# Tuning a helical minibinder against a Prevotella DUF1016 protein

The starting design is a 64-residue, three-helix minibinder set against a largely helical surface of a DUF1016 N-terminal domain-containing protein from Prevotella. Structures and binding verdicts here are all computed, and none is measured.

Target: MSINKDLANATQEQEFTEVVNIIVQHRSKASRTINEQSLLCAWYVGGYVSKKLKREEWGSKVVSQLSEYIRSKRPDIKGFSKRNLYNMVMFYDEYSSETFAATIRKYMTDKFVQSETAQIGLEQENAIIVQSGTAQFVQLQTGQMPNILTLTTLTNHIEILCRRNTTGTNATAVKRVLPVLFNRR

Starting binder: MHFDAELIVQFNLERALQGDKRAAIMLDAVLDILADFNGEGPSEDEESEEEDEIYVRRYEALRQ

Backbone model:
Amino acid sequence: MSINKDLANATQEQEFTEVVNIIVQHRSKASRTINEQSLLCAWYVGGYVSKKLKREEWGSKVVSQLSEYIRSKRPDIKGFSKRNLYNMVMFYDEYSSETFAATIRKYMTDKFVQSETAQIGLEQENAIIVQSGTAQFVQLQTGQMPNILTLTTLTNHIEILCRRNTTGTNATAVKRVLPVLFNRR
Amino acid sequence: MHFDAELIVQFNLERALQGDKRAAIMLDAVLDILADFNGEGPSEDEESEEEDEIYVRRYEALRQ
């Protein structure tokens, strides 16, 4: 009688855990979607302002004037301070350059090759296929890595780096990174 | 077009930890964008002339 109750409780615990996993998975996806759209918005706004600055179509105070215009016309819109508009321009300039596209492409390729060689690359004849897929996604500059093993290795590596740097000169940057990478907001 | 915020943050963090000053500036910019869009950034009403000069210098430094 007690054993049967313990088995029923264990089964219920597994079922409740499954429900919690569903909730966590969808909350994480929503957070990633918000972050992706935020960066996409910043990229388009930054691009518009960057092009006007480079063509000298606007005065030297254009960023300040745009920030005040948005605040005046749409006080409900947040995140378009002078500071953040400069961040958006810098983000656009960096992520629209061919130099960056080449750099991120190499970074992703190096991480993938190291992961495959260290884990199971000797058993898989698909190294060329996975390499080709990585190059394709890196070329888009929006790359979710399609290889689950590679993503897991990158996440573990970054988690170790964050734990090693929770003290000292890099502690502030690490604290700001954790909510983005691990959804610990 | 899609931006993988986790990949961008990971990439710049690794380089910043290795002493890449450009990556450190970019990491701060990306994190500020995400924080401000989520309502977690500093108050916009408290911006000062000195703060404006800091961000102008950061923008100009990246263009070098």

The binder's N-terminal loop and helix 1 lie against target aromatics, including Trp43, Phe91 and Tyr107. Helix 2 runs past the target's Met88 and Met90, and helix 3 covers its Tyr86. Each mutant is compared with the template, the best design so far.

## The faces of helices 1 and 2

What does p.Leu27Glu do in helix 2? It comes out behind in the prediction. Leucine packs on the target's Val177, which glutamate only grazes, so a lost nonpolar contact is a likely cost. The binder's Asp28 gains a salt bridge to target Arg176, but its Leu31 loses a backbone hydrogen bond there.

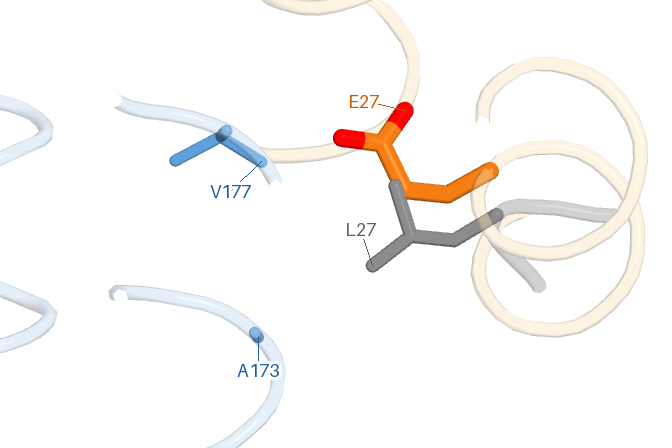
p.Leu27Glu near target Ala173 and Val177, with the old side chain gray, the new one orange and target residues blue. Only one of the repeated predictions is pictured each time, with dashes for its possible hydrogen bonds; some don't hold up in repeat predictions, and the text doesn't count them.

How does p.Glu14Asp fare together with p.Glu40Gln? The prediction is about level, so the template stays. In helix 1, the shorter aspartate keeps a hydrogen bond to the target's Tyr107 and packs against it, but gives up the bond to His157 and the salt bridge to Lys111. Loop position 40 goes from no steady contact to brushing target Arg185.

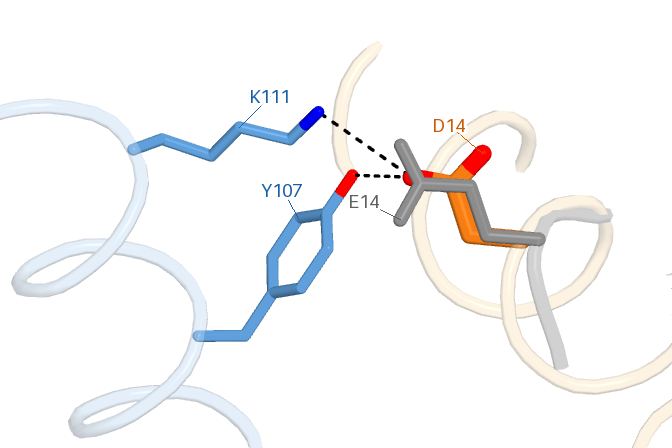
p.Glu14Asp beside target Tyr107 and Lys111, with the old binder laid onto the new pose.

Does p.Leu17Ile matter in helix 1? It leaves the prediction essentially unchanged and is not kept. Isoleucine retains leucine's contacts with the target's Asn165 and Asn170 but misses Leu161, apparently at little cost.

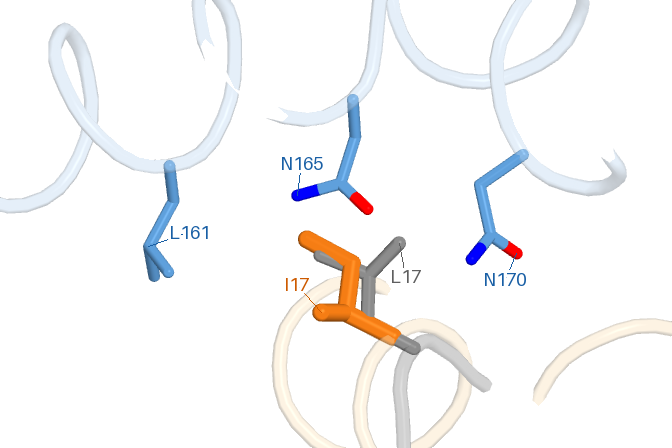
p.Leu17Ile with target Leu161, Asn165 and Asn170.

What about p.Phe11Tyr on the same helix? This mutant ties with the template, which stays. Both rings pack on the target's Phe100, Thr103, Ile104 and Tyr107, suggesting that the ring does the work and the hydroxyl is merely accommodated.

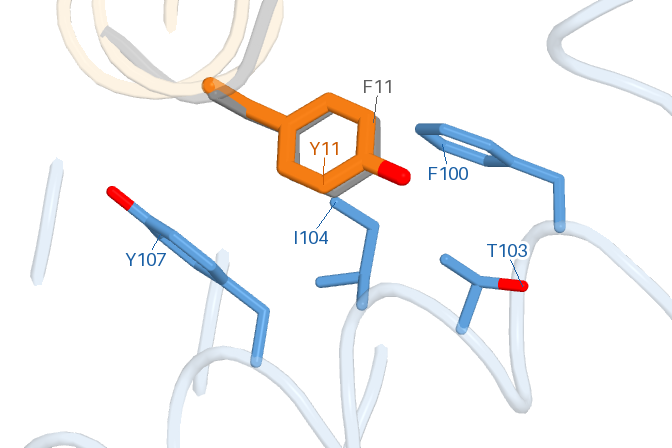
p.Phe11Tyr among target Phe100, Thr103, Ile104 and Tyr107.

## Helix 2, its following loop and the start of helix 1

What happens when p.Phe37Met joins p.Glu40Tyr? The pair comes out ahead in the prediction and becomes the template. At the end of helix 2, methionine keeps phenylalanine's contacts with the target's Ser38, Cys41, Phe80 and Met88. In the loop, tyrosine packs on target Leu151, where glutamate had no steady partner. The pose also shifts, bringing the binder's Val9 and Leu13 onto target Ile158. A more flexible side chain and a new nonpolar contact could each help, but their effects cannot be separated.

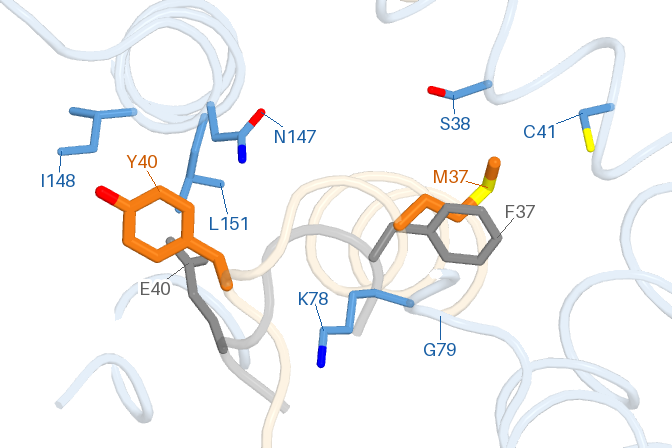
p.Phe37Met and p.Glu40Tyr with target Ser38, Cys41, Lys78, Gly79 and Leu151.

And p.Ala5Gly with p.Glu47Gln? They make no real difference to the prediction, and neither is retained. Helix 1 position 5 only skims the target's Leu39 either way. In the loop, glutamine keeps the hydrogen bond to target Ser81 but replaces a salt bridge to Arg83 with packing. As the pose moves, that arginine trades the binder's Asp32 and Asp36 for Glu51 and Asp52, so its acidic partners look interchangeable.

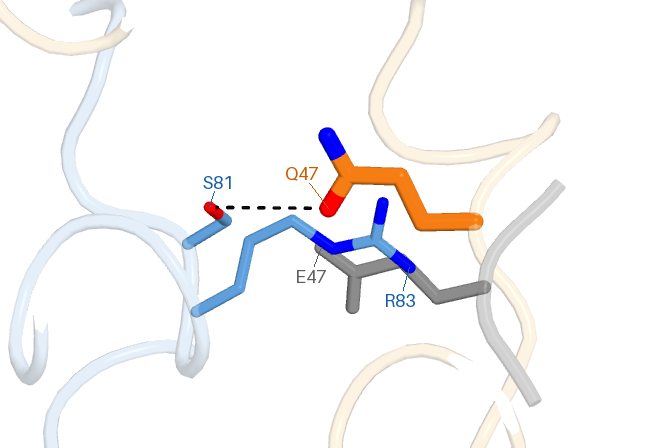
p.Glu47Gln next to target Ser81 and Arg83.

Where does p.Glu6Tyr combined with p.Ile33Asn land? It lands far behind in the prediction. Position 6 in helix 1 makes only glancing contact before and after. In helix 2, however, isoleucine packs on the target's Ala42, Asn87, Met88 and Phe91, whereas asparagine makes no firm contact. A polar amide in this mostly greasy pocket is the likelier cause, though it is not tested alone.

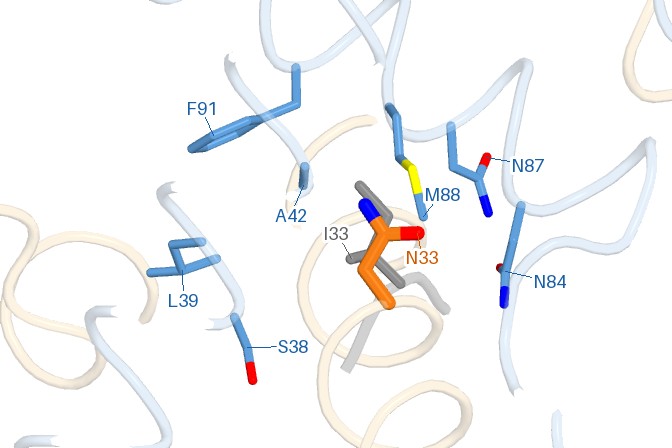
p.Ile33Asn facing target Ala42, Asn87, Met88 and Phe91.

What does p.Glu44Tyr bring to the loop? The prediction holds roughly steady, and the template is unchanged. Glutamate forms a salt bridge with the target's Arg71 and packs on Ser81, while tyrosine, in a shifted pose, lies against Arg71 and Lys78. Packing along these long basic side chains may offset the lost charge pair.

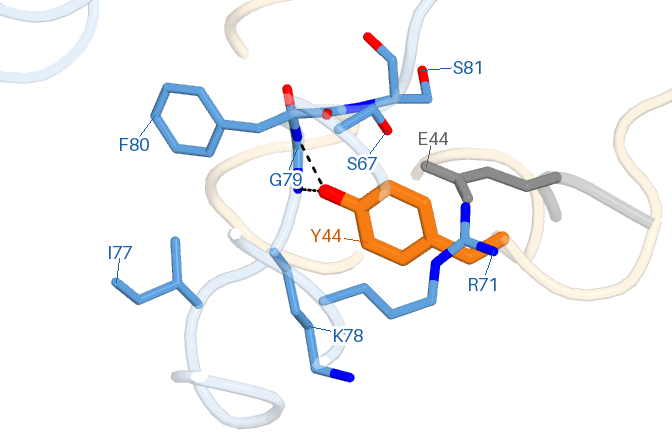
p.Glu44Tyr with target Arg71, Lys78 and Ser81.

How does p.Glu6His do on its own? It comes out about even and is left out. Glutamate hardly reaches the target's Arg32 and Thr153, whereas histidine packs on Arg32, Leu181 and Phe182. The pose shifts and the binder's Val9 and Leu13 leave target Ile158, so contacts seem to be traded without net benefit.

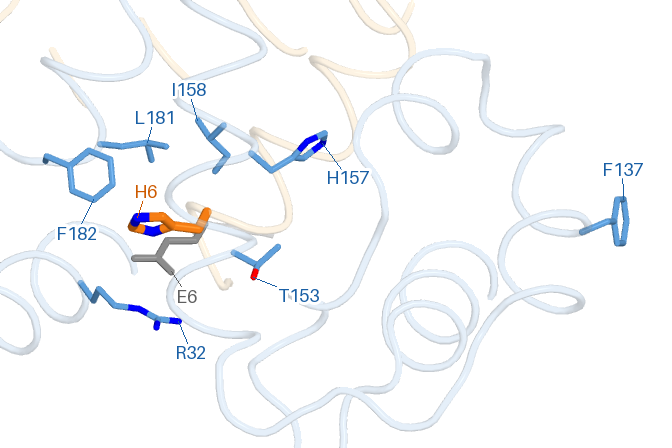
p.Glu6His near target Arg32, Thr153, Leu181 and Phe182.

## Around the target's Phe91 and Tyr95

What is the effect of p.Met26Trp in helix 2? The mutant falls behind in the prediction. Methionine packs on the target's Met90, Phe91, Glu94 and Tyr95, and tryptophan loses Tyr95. The pose moves, and the binder's Tyr59 comes off target Met90. The rigid indole probably fits less well than a slender, flexible chain.

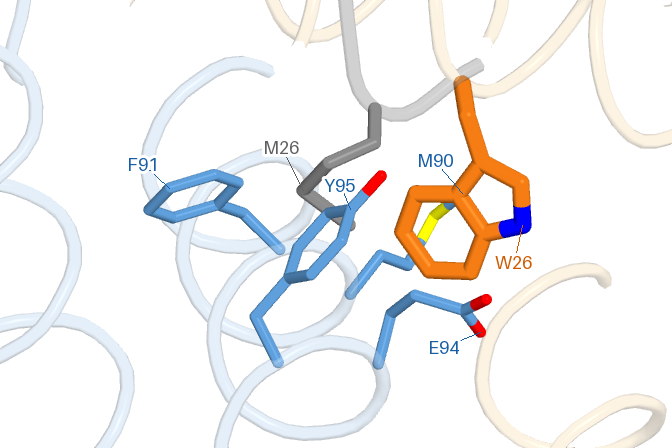
p.Met26Trp against target Met90, Phe91, Glu94 and Tyr95.

What follows from p.Phe3Arg in the N-terminal loop? This one comes out behind by a wide margin, and the model cannot place the binder with confidence. Phenylalanine nestles among the target's Leu39, Leu40, Trp43, Phe91 and Tyr95. Putting a charge in that hydrophobic cluster plausibly removes an anchor.

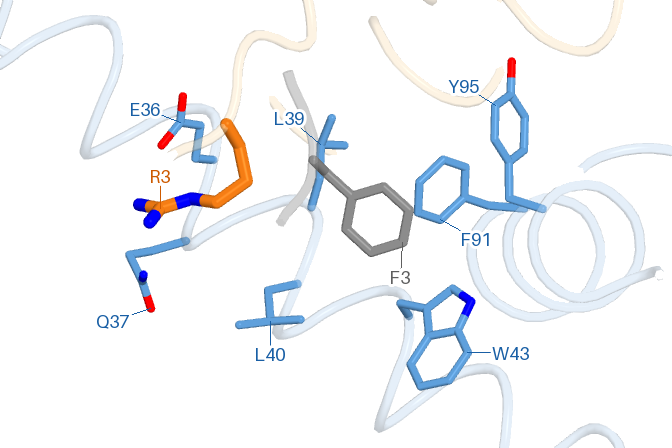
p.Phe3Arg laid onto the template's pose, with target Leu39, Leu40, Trp43, Phe91 and Tyr95.

## The loops between helices, and helix 3

Does p.Ser48Asn change anything? It comes out ahead in the prediction and joins the template. Neither side chain steadily touches the target from this loop. The pose shifts, and the binder loses interactions, including Asp32 with target Arg83 and Glu47 with target Ser81. The contacts do not explain the gain.

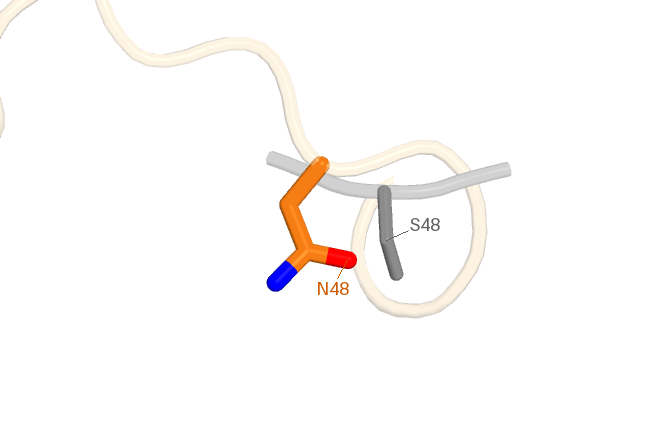
p.Ser48Asn, with no target residue close enough to be drawn.

How about p.Gly19Leu, between helices 1 and 2? It trails far behind in the prediction, with no reliable pose. The glycine has no steady target contact to lose. Glycine allows backbone angles that leucine strains to adopt, so the mutation may disturb the turn that positions both helices.

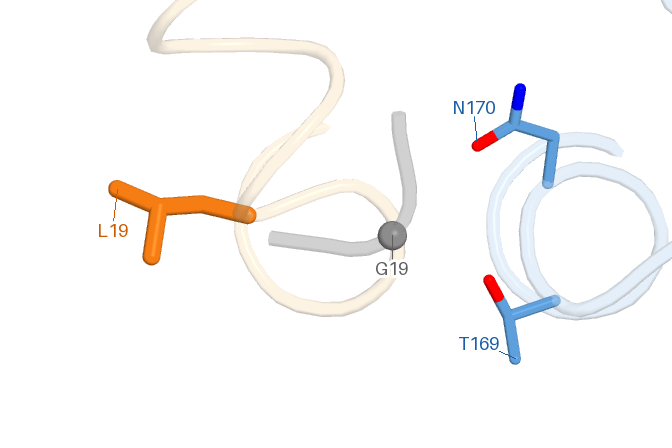
p.Gly19Leu laid onto the template's pose, near target Thr169 and Asn170.

What does p.Arg58Ala do in helix 3? The prediction puts it behind the template. Arginine packs on the target's Met90, while alanine scarcely reaches it and the pose shifts. Arginine's long hydrocarbon stem may be what counts here.

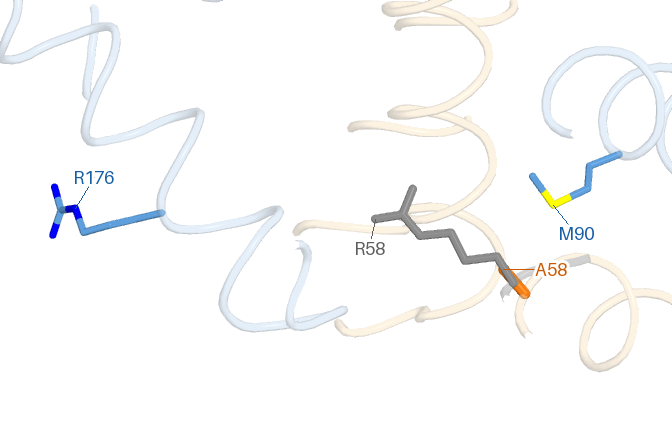
p.Arg58Ala with target Met90 and Arg176.

## The middle of helix 2

How does p.Asp32Asn compare? It moves ahead in the prediction and is carried forward. In this template, aspartate no longer pairs with the target's Arg83 and only brushes Asn84 and Asn87. With asparagine, the pose shifts and a backbone hydrogen bond forms to target Asn84, although the binder's Ile33 leaves target Phe91. Removing an unpaired charge may let the helix settle closer.

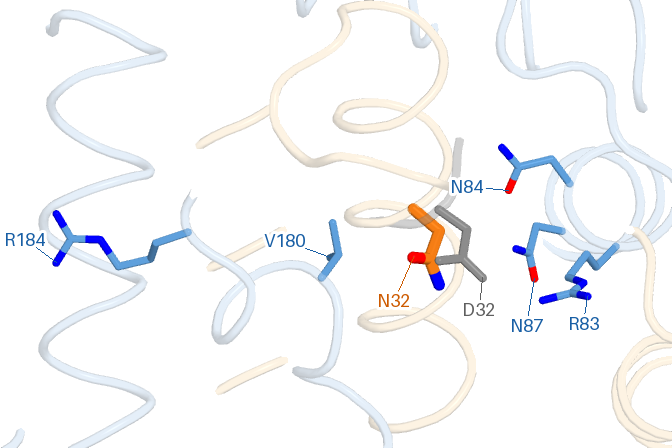
p.Asp32Asn near target Arg83, Asn84 and Asn87.

What comes of p.Leu27Tyr plus p.Leu31Gln? Together they come out behind and are dropped. Leu27 now has no steady contact, and tyrosine just grazes the target's Val174. Glutamine loses Leu31's light touch on target Leu181. The pose shifts, taking the binder's Ile8 off target Phe91. Such faint local contacts explain little, and the leucines may instead support the binder's own packing.

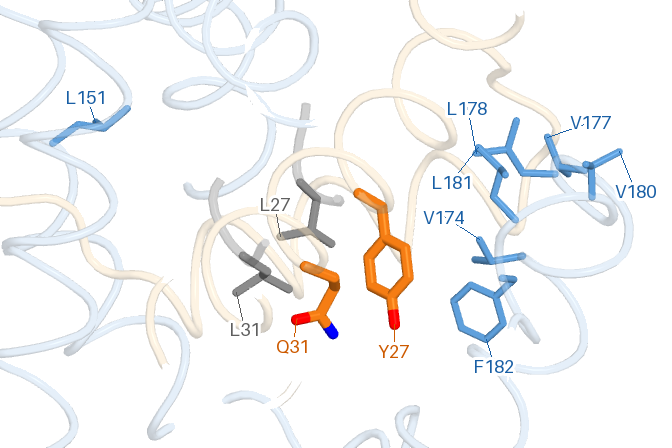
p.Leu27Tyr and p.Leu31Gln near target Val174, Val177 and Leu181.

## What this target wants

The best design carries p.Asp32Asn, p.Phe37Met, p.Glu40Tyr and p.Ser48Asn. It comes out far ahead of the start in the prediction, with a confidently modelled interface.

Final binder: MHFDAELIVQFNLERALQGDKRAAIMLDAVLNILADMNGYGPSEDEENEEEDEIYVRRYEALRQ

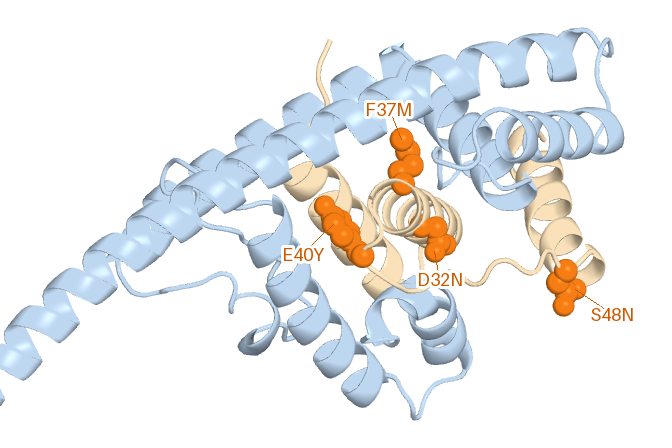
The final complex, with the target pale blue, the binder pale orange and side chains that differ from the start as orange spheres.

The predictions favor a hydrophobic core to the interface: binder Phe3 against the target's Trp43 and Phe91, a flexible Met26 beside target Tyr95, and probably Ile33 against target Met88. Either phenylalanine or tyrosine suits binder position 11. In helix 3, the long Arg58 is preferred over alanine at target Met90.

Around that core, the predictions favor binder Met37 and Tyr40 as a pair, neutral asparagine at 32 once the salt bridge there is gone, and asparagine at 48 for reasons that remain unclear. Losing salt bridges at binder positions 14, 44 or 47 appears tolerable. The changes to avoid are a charge at 3, a bulky ring at 26, leucine in place of the turn's Gly19 and, less certainly, polar replacements for Ile33 and the helix 2 leucines.